# An antibody Fv against an Arm DNA-binding domain

The starting design was an antibody Fv modelled against an Arm DNA-binding domain-containing protein from Pseudomonadota.

Target: MSLTDTALKALKPKDASYIVSDDRGLYIEVLPSGSIVWRYRYRLDGKREKLTLGKYPALTLKNARLKRDEAAHLVALGQSPAQKKQQEKVAGAEDATVADVQTRGDTWYE

Starting design: VH: EVQLQQSGAELVKPGASVKLSCTASGFTITNLYMHWVKQRPEKGLEWIGRINTATGNTKYDPKFQDKATITADTSSNTAYLQLSSLTSEDTAVYYCAGSLILPLYYWGQGTTLTVSS VL: DIQMTQSPASLSASVGETVTITCRASGNIRGLLAWYQQKQGKSPQLLVYNAKSLFDGVPSRFSGSGSGTQYSLKINSLQPEDFGSYYCQHVSWNSYTFGGGTKLEIK

Predicted complex (target, then binder):
Amino acid sequence: MSLTDTALKALKPKDASYIVSDDRGLYIEVLPSGSIVWRYRYRLDGKREKLTLGKYPALTLKNARLKRDEAAHLVALGQSPAQKKQQEKVAGAEDATVADVQTRGDTWYE
Amino acid sequence: EVQLQQSGAELVKPGASVKLSCTASGFTITNLYMHWVKQRPEKGLEWIGRINTATGNTKYDPKFQDKATITADTSSNTAYLQLSSLTSEDTAVYYCAGSLILPLYYWGQGTTLTVSS
Amino acid sequence: DIQMTQSPASLSASVGETVTITCRASGNIRGLLAWYQQKQGKSPQLLVYNAKSLFDGVPSRFSGSGSGTQYSLKINSLQPEDFGSYYCQHVSWNSYTFGGGTKLEIK
Repeated sequence: MSLTDTALKALKPKDASYIVSDDRGLYIEVLPSGSIVWRYRYRLDGKREKLTLGKYPALTLKNARLKRDEAAHLVALGQSPAQKKQQEKVAGAEDATVADVQTRGDTWYE
Repeated sequence: EVQLQQSGAELVKPGASVKLSCTASGFTITNLYMHWVKQRPEKGLEWIGRINTATGNTKYDPKFQDKATITADTSSNTAYLQLSSLTSEDTAVYYCAGSLILPLYYWGQGTTLTVSS
Repeated sequence: DIQMTQSPASLSASVGETVTITCRASGNIRGLLAWYQQKQGKSPQLLVYNAKSLFDGVPSRFSGSGSGTQYSLKINSLQPEDFGSYYCQHVSWNSYTFGGGTKLEIK
């Protein structure tokens, strides 16, 4: 069942993290802290990959779906959005100060 | 709703530098790549470059590599475009724009820069 | 290094007509193309991303098509608010190249 803005506003943290799926690999993870994280899971070259898109509510349902659609198109072209994000993170770290922002996860799920 | 608010019009002399700003509201800029676009009437839209505001990674069109410097300040939710060694060719409207991954979804209102002696 | 050739440079049409604007890439861009509309005195606005996907809120009379090196924006049944300039853009990790633009004027 697809997410709605009403459903997102009603989410409550629990003692353990949990997920709520949208569509076509997009889901949220609700952390015990109350943080709500958009993620996109997909397969590329037979491997499962996971991309953190951003946090709700700053990244809205509409924008999370747009970002999922863009990522999915890149995956269909044989490109890994997760790998590209990691490559930019490494390159930017040489230019960035200590105040690196951790708004995206870099974890790969299996 | 995401809005990008740009700094006001600038009138500057040749040889000077200028720093234009673009402040986001409705979300943090760390969710965006911030781009800058130049528009002269005869040249249409020209992409200058962009910054990944979360990592500081930048990329520029080669035409602007020695002209433009793009920075971001996440604490003020603001991206900047600095243009150096200004000439009359730099007279244009400058837009900031935000992408999630690639296309430019959000646009500022534009800043008019006039370079005149 | 991808170059985008947009045609025509200008176009006159009447309300109710259907028009097509084309964009040719110097190499295969694999559908990594966006279309923007810019009304007189306003900022550009996204119409189409990934060559064919309509951005939210864009009327269905707009459609994008194409693949490889050839792409088109079609506007069915022109409305008064559709007049202005249109730009294609190749958007990829390594390239953000605009076409030269098309000025669509009322006949």

All structures, and every verdict on binding, were computed rather than measured. Numbering runs sequentially along each chain, not by an antibody scheme.

Heavy-chain CDR-H3 lay against the target helix running from K62 to L77, hydrogen bonding to N63 and E70. The light chain touched the same helix, while heavy-chain Y33, R50 and N52 converged on target E88.

## Step 1: Heavy-chain I to L at position 101

The leucine variant looked like neither a better nor a worse predicted binder than the start, which was kept. This CDR-H3 residue still lay against target K67, E70 and A71, although its backbone hydrogen bond to E70 disappeared.

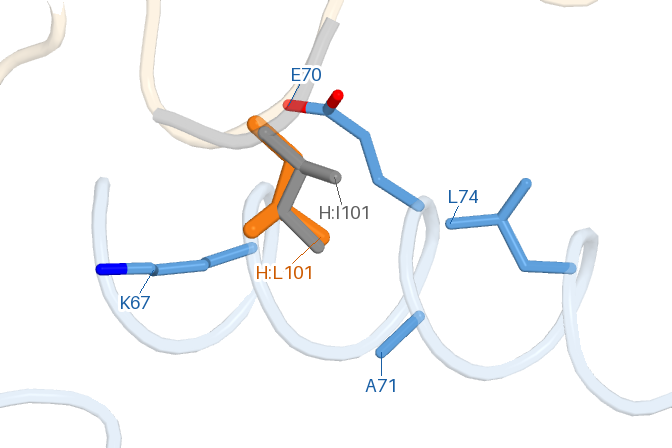
Heavy-chain I (gray) to L (orange) at position 101, with target K67, E70 and A71 in blue. Dashes in these pictures mark polar contacts in a single prediction; the text counts only contacts that most of the models share.

## Step 2: Light-chain F to Y at position 55

For tyrosine here, predicted binding was steady, and the change was set aside. Either ring at this CDR-L2 position rested on target L66, and the hydroxyl added no contact.

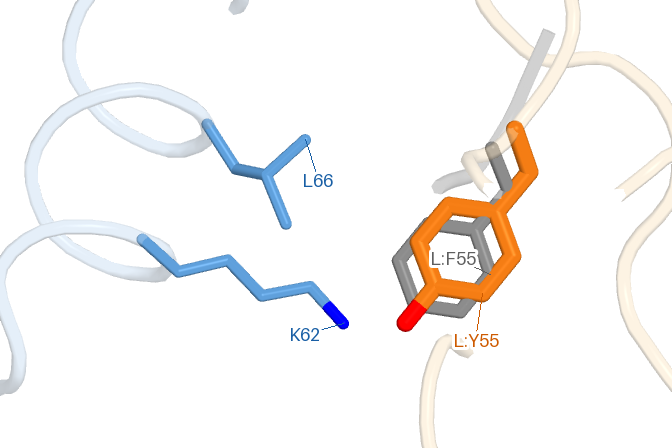
Light-chain F to Y at position 55, with target K62 and L66.

## Step 3: Heavy-chain L to E at position 100; light-chain R to Q at 30 and D to E at 56

With these changes, predicted engagement was severely impaired. Previously, heavy-chain L100 had touched target N63, L66 and K67, light-chain R30 had held target L77, and light-chain D56 had paired with target K62. The variant could not be placed reliably, so the cause stayed unresolved.

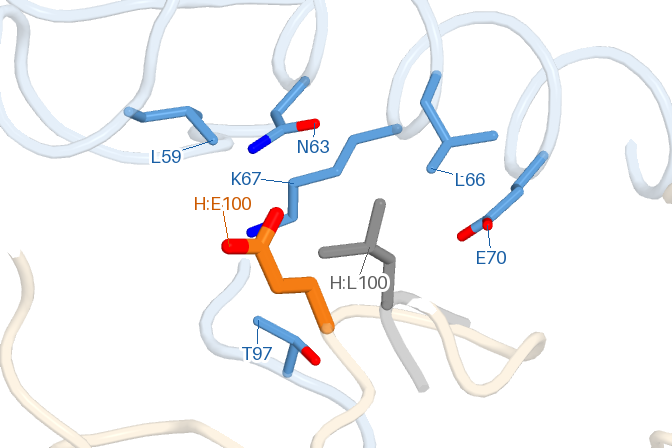
Heavy-chain L to E at position 100, with target N63, L66 and K67.

## Step 4: Light-chain N to Y at position 94

Tyrosine appeared to have no effect on computed binding and was not kept. Unlike asparagine, it reached from CDR-L3 to target V98 and hydrogen bonded to its backbone. Light-chain R30 lost its bond to target L77, perhaps offsetting the gain.

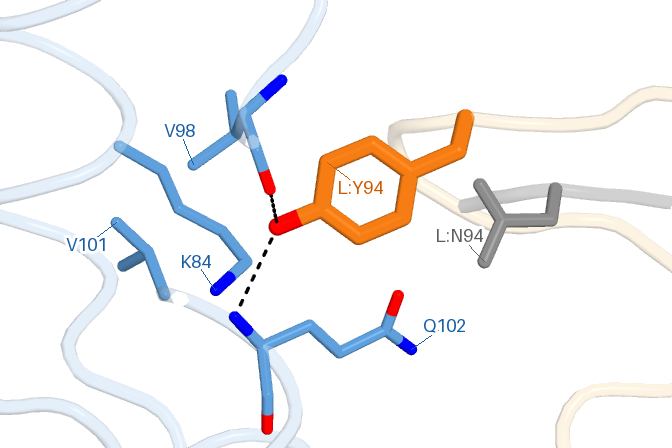
Light-chain N to Y at position 94, with target K84 and V98.

## Step 5: Heavy-chain I to N at position 101

Asparagine sharply decreased predicted affinity, leaving no dependable model of the complex. Since leucine had been tolerated, this position probably needed a hydrophobic side chain to cover target A71 and the aliphatic stems of K67 and E70.

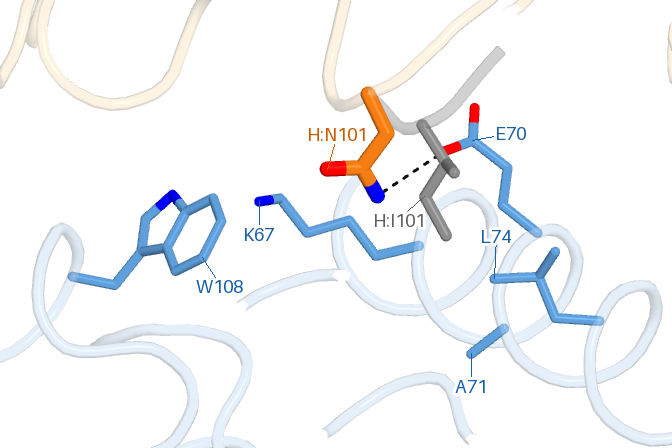
Heavy-chain I to N at position 101, with target K67, E70 and A71.

## Step 6: Heavy-chain I to L at position 101 and P to T at 103; light-chain F to Y at 55

This variant looked like a better binder in the model and became the best design so far. Heavy-chain P103 had merely leaned on target E70, whereas threonine bonded to it through both backbone and side chain. Proline has neither donor. Heavy-chain L101 retained isoleucine's packing, and light-chain Y55 added target K62. Those two changes had been neutral separately, which suggested a role for threonine, but it was never tested alone.

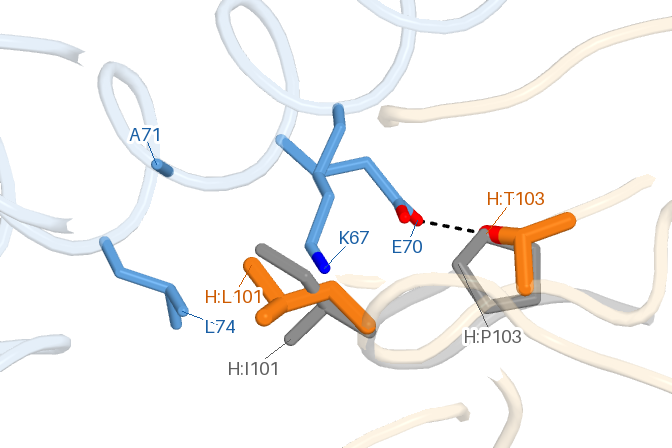
Heavy-chain I to L at position 101 and P to T at 103, with target K67, E70 and A71.

## Step 7: Heavy-chain L to H at position 102

For histidine, expected binding held level, so leucine stayed. Contact with target L74 vanished while the backbone bond to target E70 survived, suggesting that the side chain was secondary here.

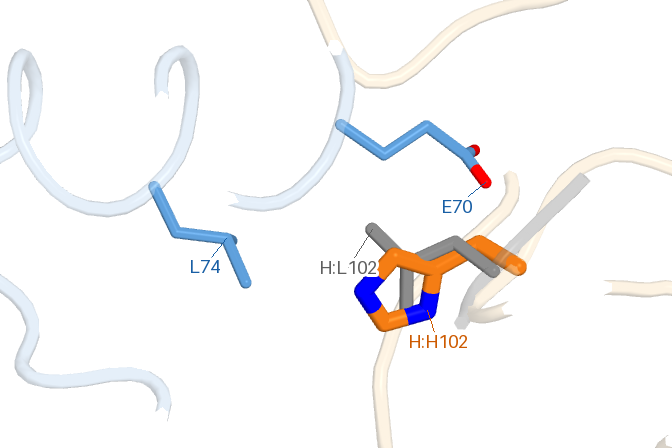
Heavy-chain L to H at position 102, with target E70 and L74.

## Step 8: Heavy-chain L to F at position 100; light-chain L to F at 32 and Y to F at 55

When the binder took on these phenylalanines, modelled engagement was impaired. Heavy-chain F100 kept target K67 but lost L59 and N63, possibly because the ring fitted poorly. Light-chain F55 lost target K62, while light-chain F32 gained target L74. Their effects could not be separated.

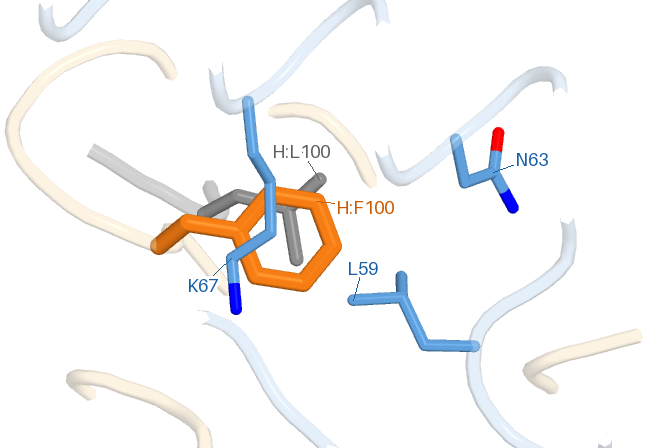
Heavy-chain L to F at position 100, with target L59, N63 and K67.

## Step 9: Light-chain N to W at position 50

Tryptophan appeared to leave predicted binding unchanged and was dropped. Its ring spread from CDR-L2 across target E70, H73 and L74, but asparagine's bond to the target D69 backbone disappeared, as did some neighbouring light-chain contacts. The trade was plausibly even.

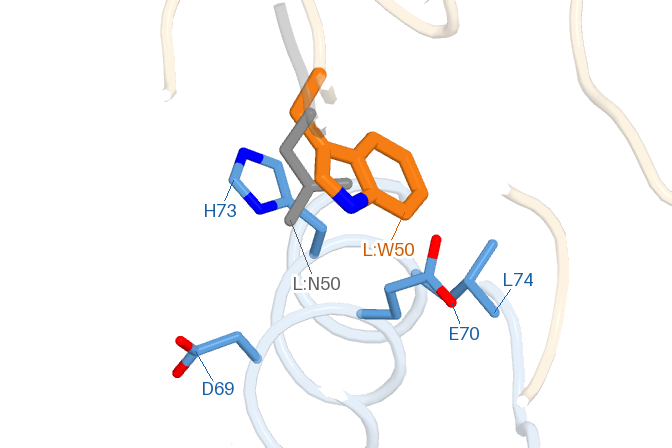
Light-chain N to W at position 50, with target D69, E70, H73 and L74.

## Step 10: Heavy-chain F to V at position 27, T to R at 55 and L to E at 100

Together, these changes greatly decreased computed affinity. Heavy-chain V27 lost target A58, and heavy-chain R55 lost target E88. Heavy-chain E100 formed a salt bridge with target K67 but gave up L59 and N63. Stripping water from a charge is costly, so the bridge may have repaid little, though no change was isolated.

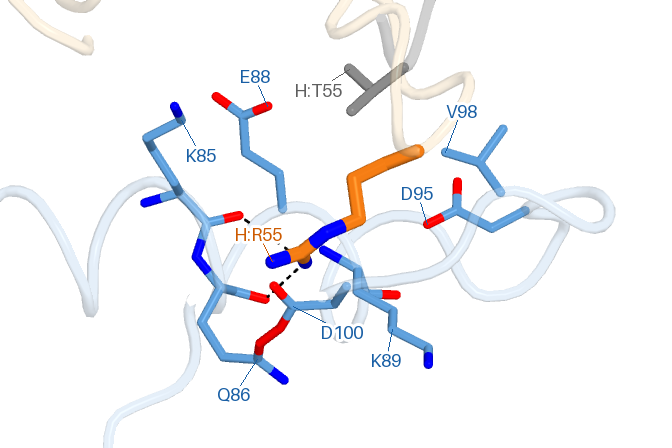
Heavy-chain T to R at position 55, with target K85, E88 and K89.

## Step 11: Heavy-chain T to H at position 103

The histidine variant was predicted to bind about as well as the best design so far, so threonine remained. Histidine preserved both the backbone and side-chain bonds to target E70, suggesting that hydrogen bonding mattered more than shape.

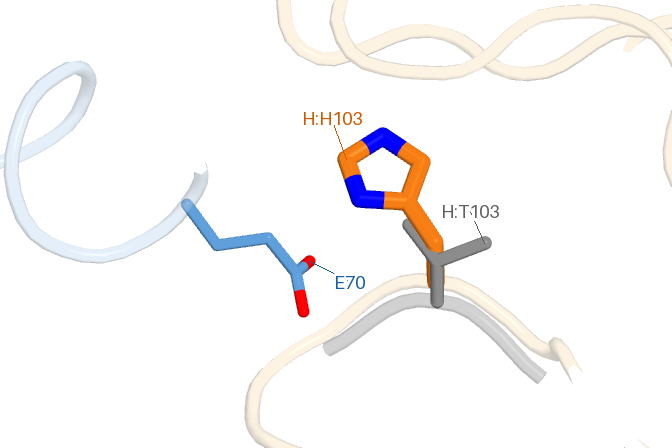
Heavy-chain T to H at position 103, with target E70.

## Step 12: Heavy-chain A to E at position 54

For glutamate, predicted binding was higher, and the change was carried forward. Neither residue at this CDR-H2 position consistently touched the target, so direct contacts did not explain the gain. Elsewhere, light-chain Y55 acquired a hydrogen bond to target K62, and heavy-chain L100 regained target L66.

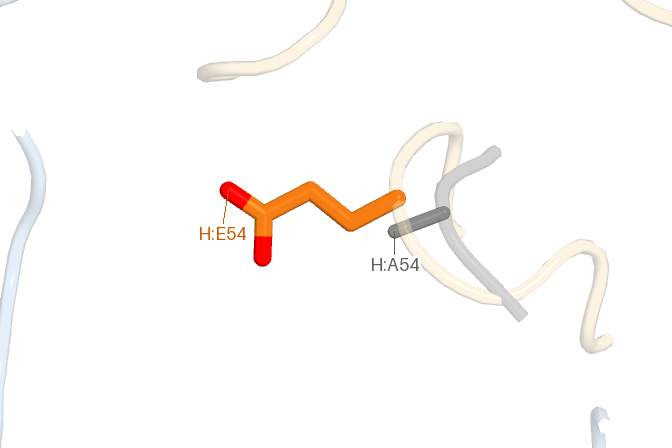
Heavy-chain A to E at position 54, with no target residue close enough to draw.

## Step 13: Heavy-chain N to I at position 31

With isoleucine in CDR-H1, expected engagement was enhanced, and the change was kept. Both residues touched target A58 and L59, but a hydrophobic side chain probably suited this nonpolar loop patch better than an amide.

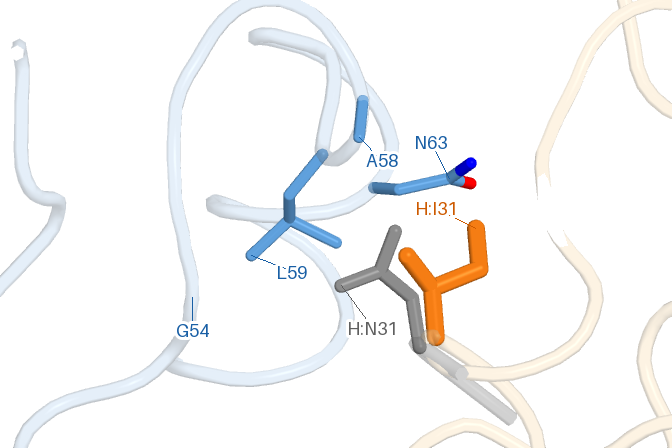
Heavy-chain N to I at position 31, with target A58 and L59.

## Step 14: Heavy-chain N to R at position 52; light-chain L to N at 32 and Y to K at 49

This combination appeared to impair modelled binding. Heavy-chain R52 replaced a hydrogen bond to target E88 with a salt bridge, but approached the like-charged target K85. Light-chain N32 bonded to target H73 but lost L77. In the light-chain framework, K49 only grazed target L66 and D69, which tyrosine had covered. Any of these could have contributed.

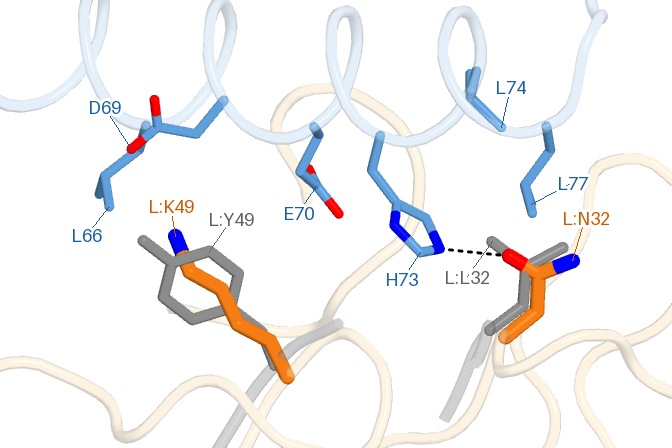
Light-chain Y to K at position 49 and L to N at 32, with target L66, D69, H73 and L77.

## Step 15: Heavy-chain T to P at position 53

Proline did not appreciably alter predicted affinity and was not adopted. Neither residue at this CDR-H2 position made lasting contact with the target.

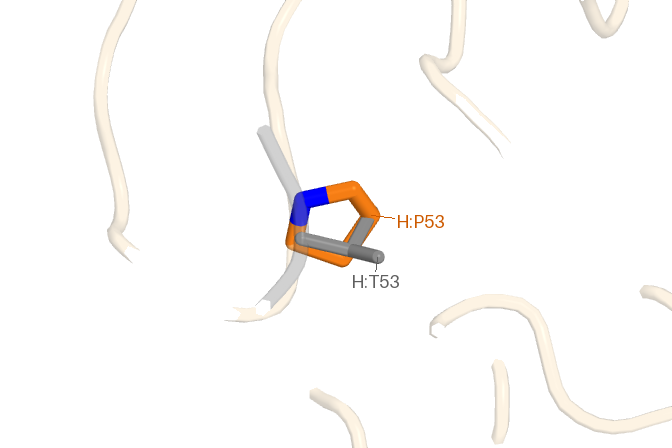
Heavy-chain T to P at position 53, with no target residue within drawing range.

## Step 16: Light-chain N to D at position 94

In the model, the aspartate variant looked no better or worse than the best design so far, and asparagine stayed. The new acid only brushed target K84, without forming a salt bridge.

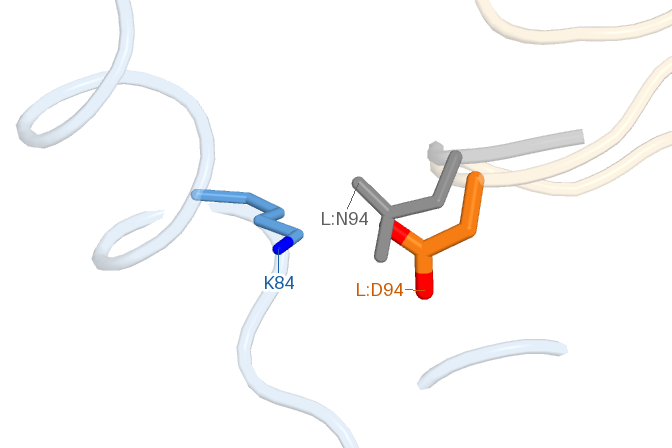
Light-chain N to D at position 94, with target K84.

## Step 17: Heavy-chain L to I at position 100 and Y to L at 106; light-chain Y to V at 55

For this set, predicted binding was much lower. Heavy-chain I100 exchanged target L66 for L59, heavy-chain L106 lost target N63, and light-chain V55 left target L66 and scarcely reached K62. Heavy-chain Y105 also released target E70. Losing the tyrosines' reach and hydroxyls was a plausible cause, though isoleucine could have shared the blame.

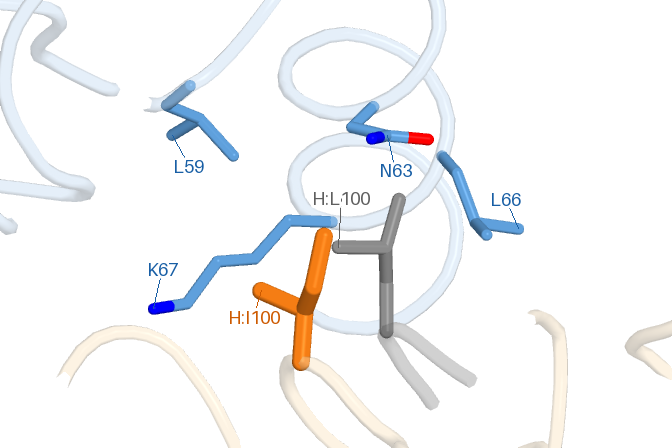
Heavy-chain L to I at position 100, with target L59, N63, L66 and K67.

## The final design

The best design overall came from step 13 and was predicted to bind far better than the start. It carried heavy-chain I31, E54, L101 and T103, plus light-chain Y55.

Final design: VH: EVQLQQSGAELVKPGASVKLSCTASGFTITILYMHWVKQRPEKGLEWIGRINTETGNTKYDPKFQDKATITADTSSNTAYLQLSSLTSEDTAVYYCAGSLLLTLYYWGQGTTLTVSS VL: DIQMTQSPASLSASVGETVTITCRASGNIRGLLAWYQQKQGKSPQLLVYNAKSLYDGVPSRFSGSGSGTQYSLKINSLQPEDFGSYYCQHVSWNSYTFGGGTKLEIK

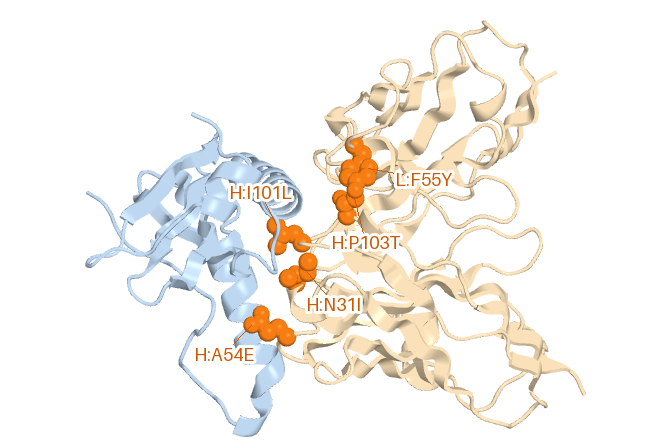
The final complex, with the target pale blue, the binder pale orange and the changed side chains as orange spheres.

## What this target wants from a binder

The predictions favored a CDR-H3 built around target E70, with leucine or isoleucine at heavy-chain 101 and a hydrogen-bond donor, threonine or histidine, at 103. They also favored hydrophobic isoleucine at heavy-chain 31 and, for unclear reasons, glutamate at 54.

The best models retained heavy-chain L100, Y105 and Y106 and light-chain L32, Y49 and Y55 along the target helix, with heavy-chain Y33, R50 and N52 as polar partners for target E88.

The predictions argued against polar asparagine at heavy-chain 101. Every combination replacing heavy-chain L100 also fared worse, although that position was never changed alone. New salt bridges did not rescue variants that gave up established packing.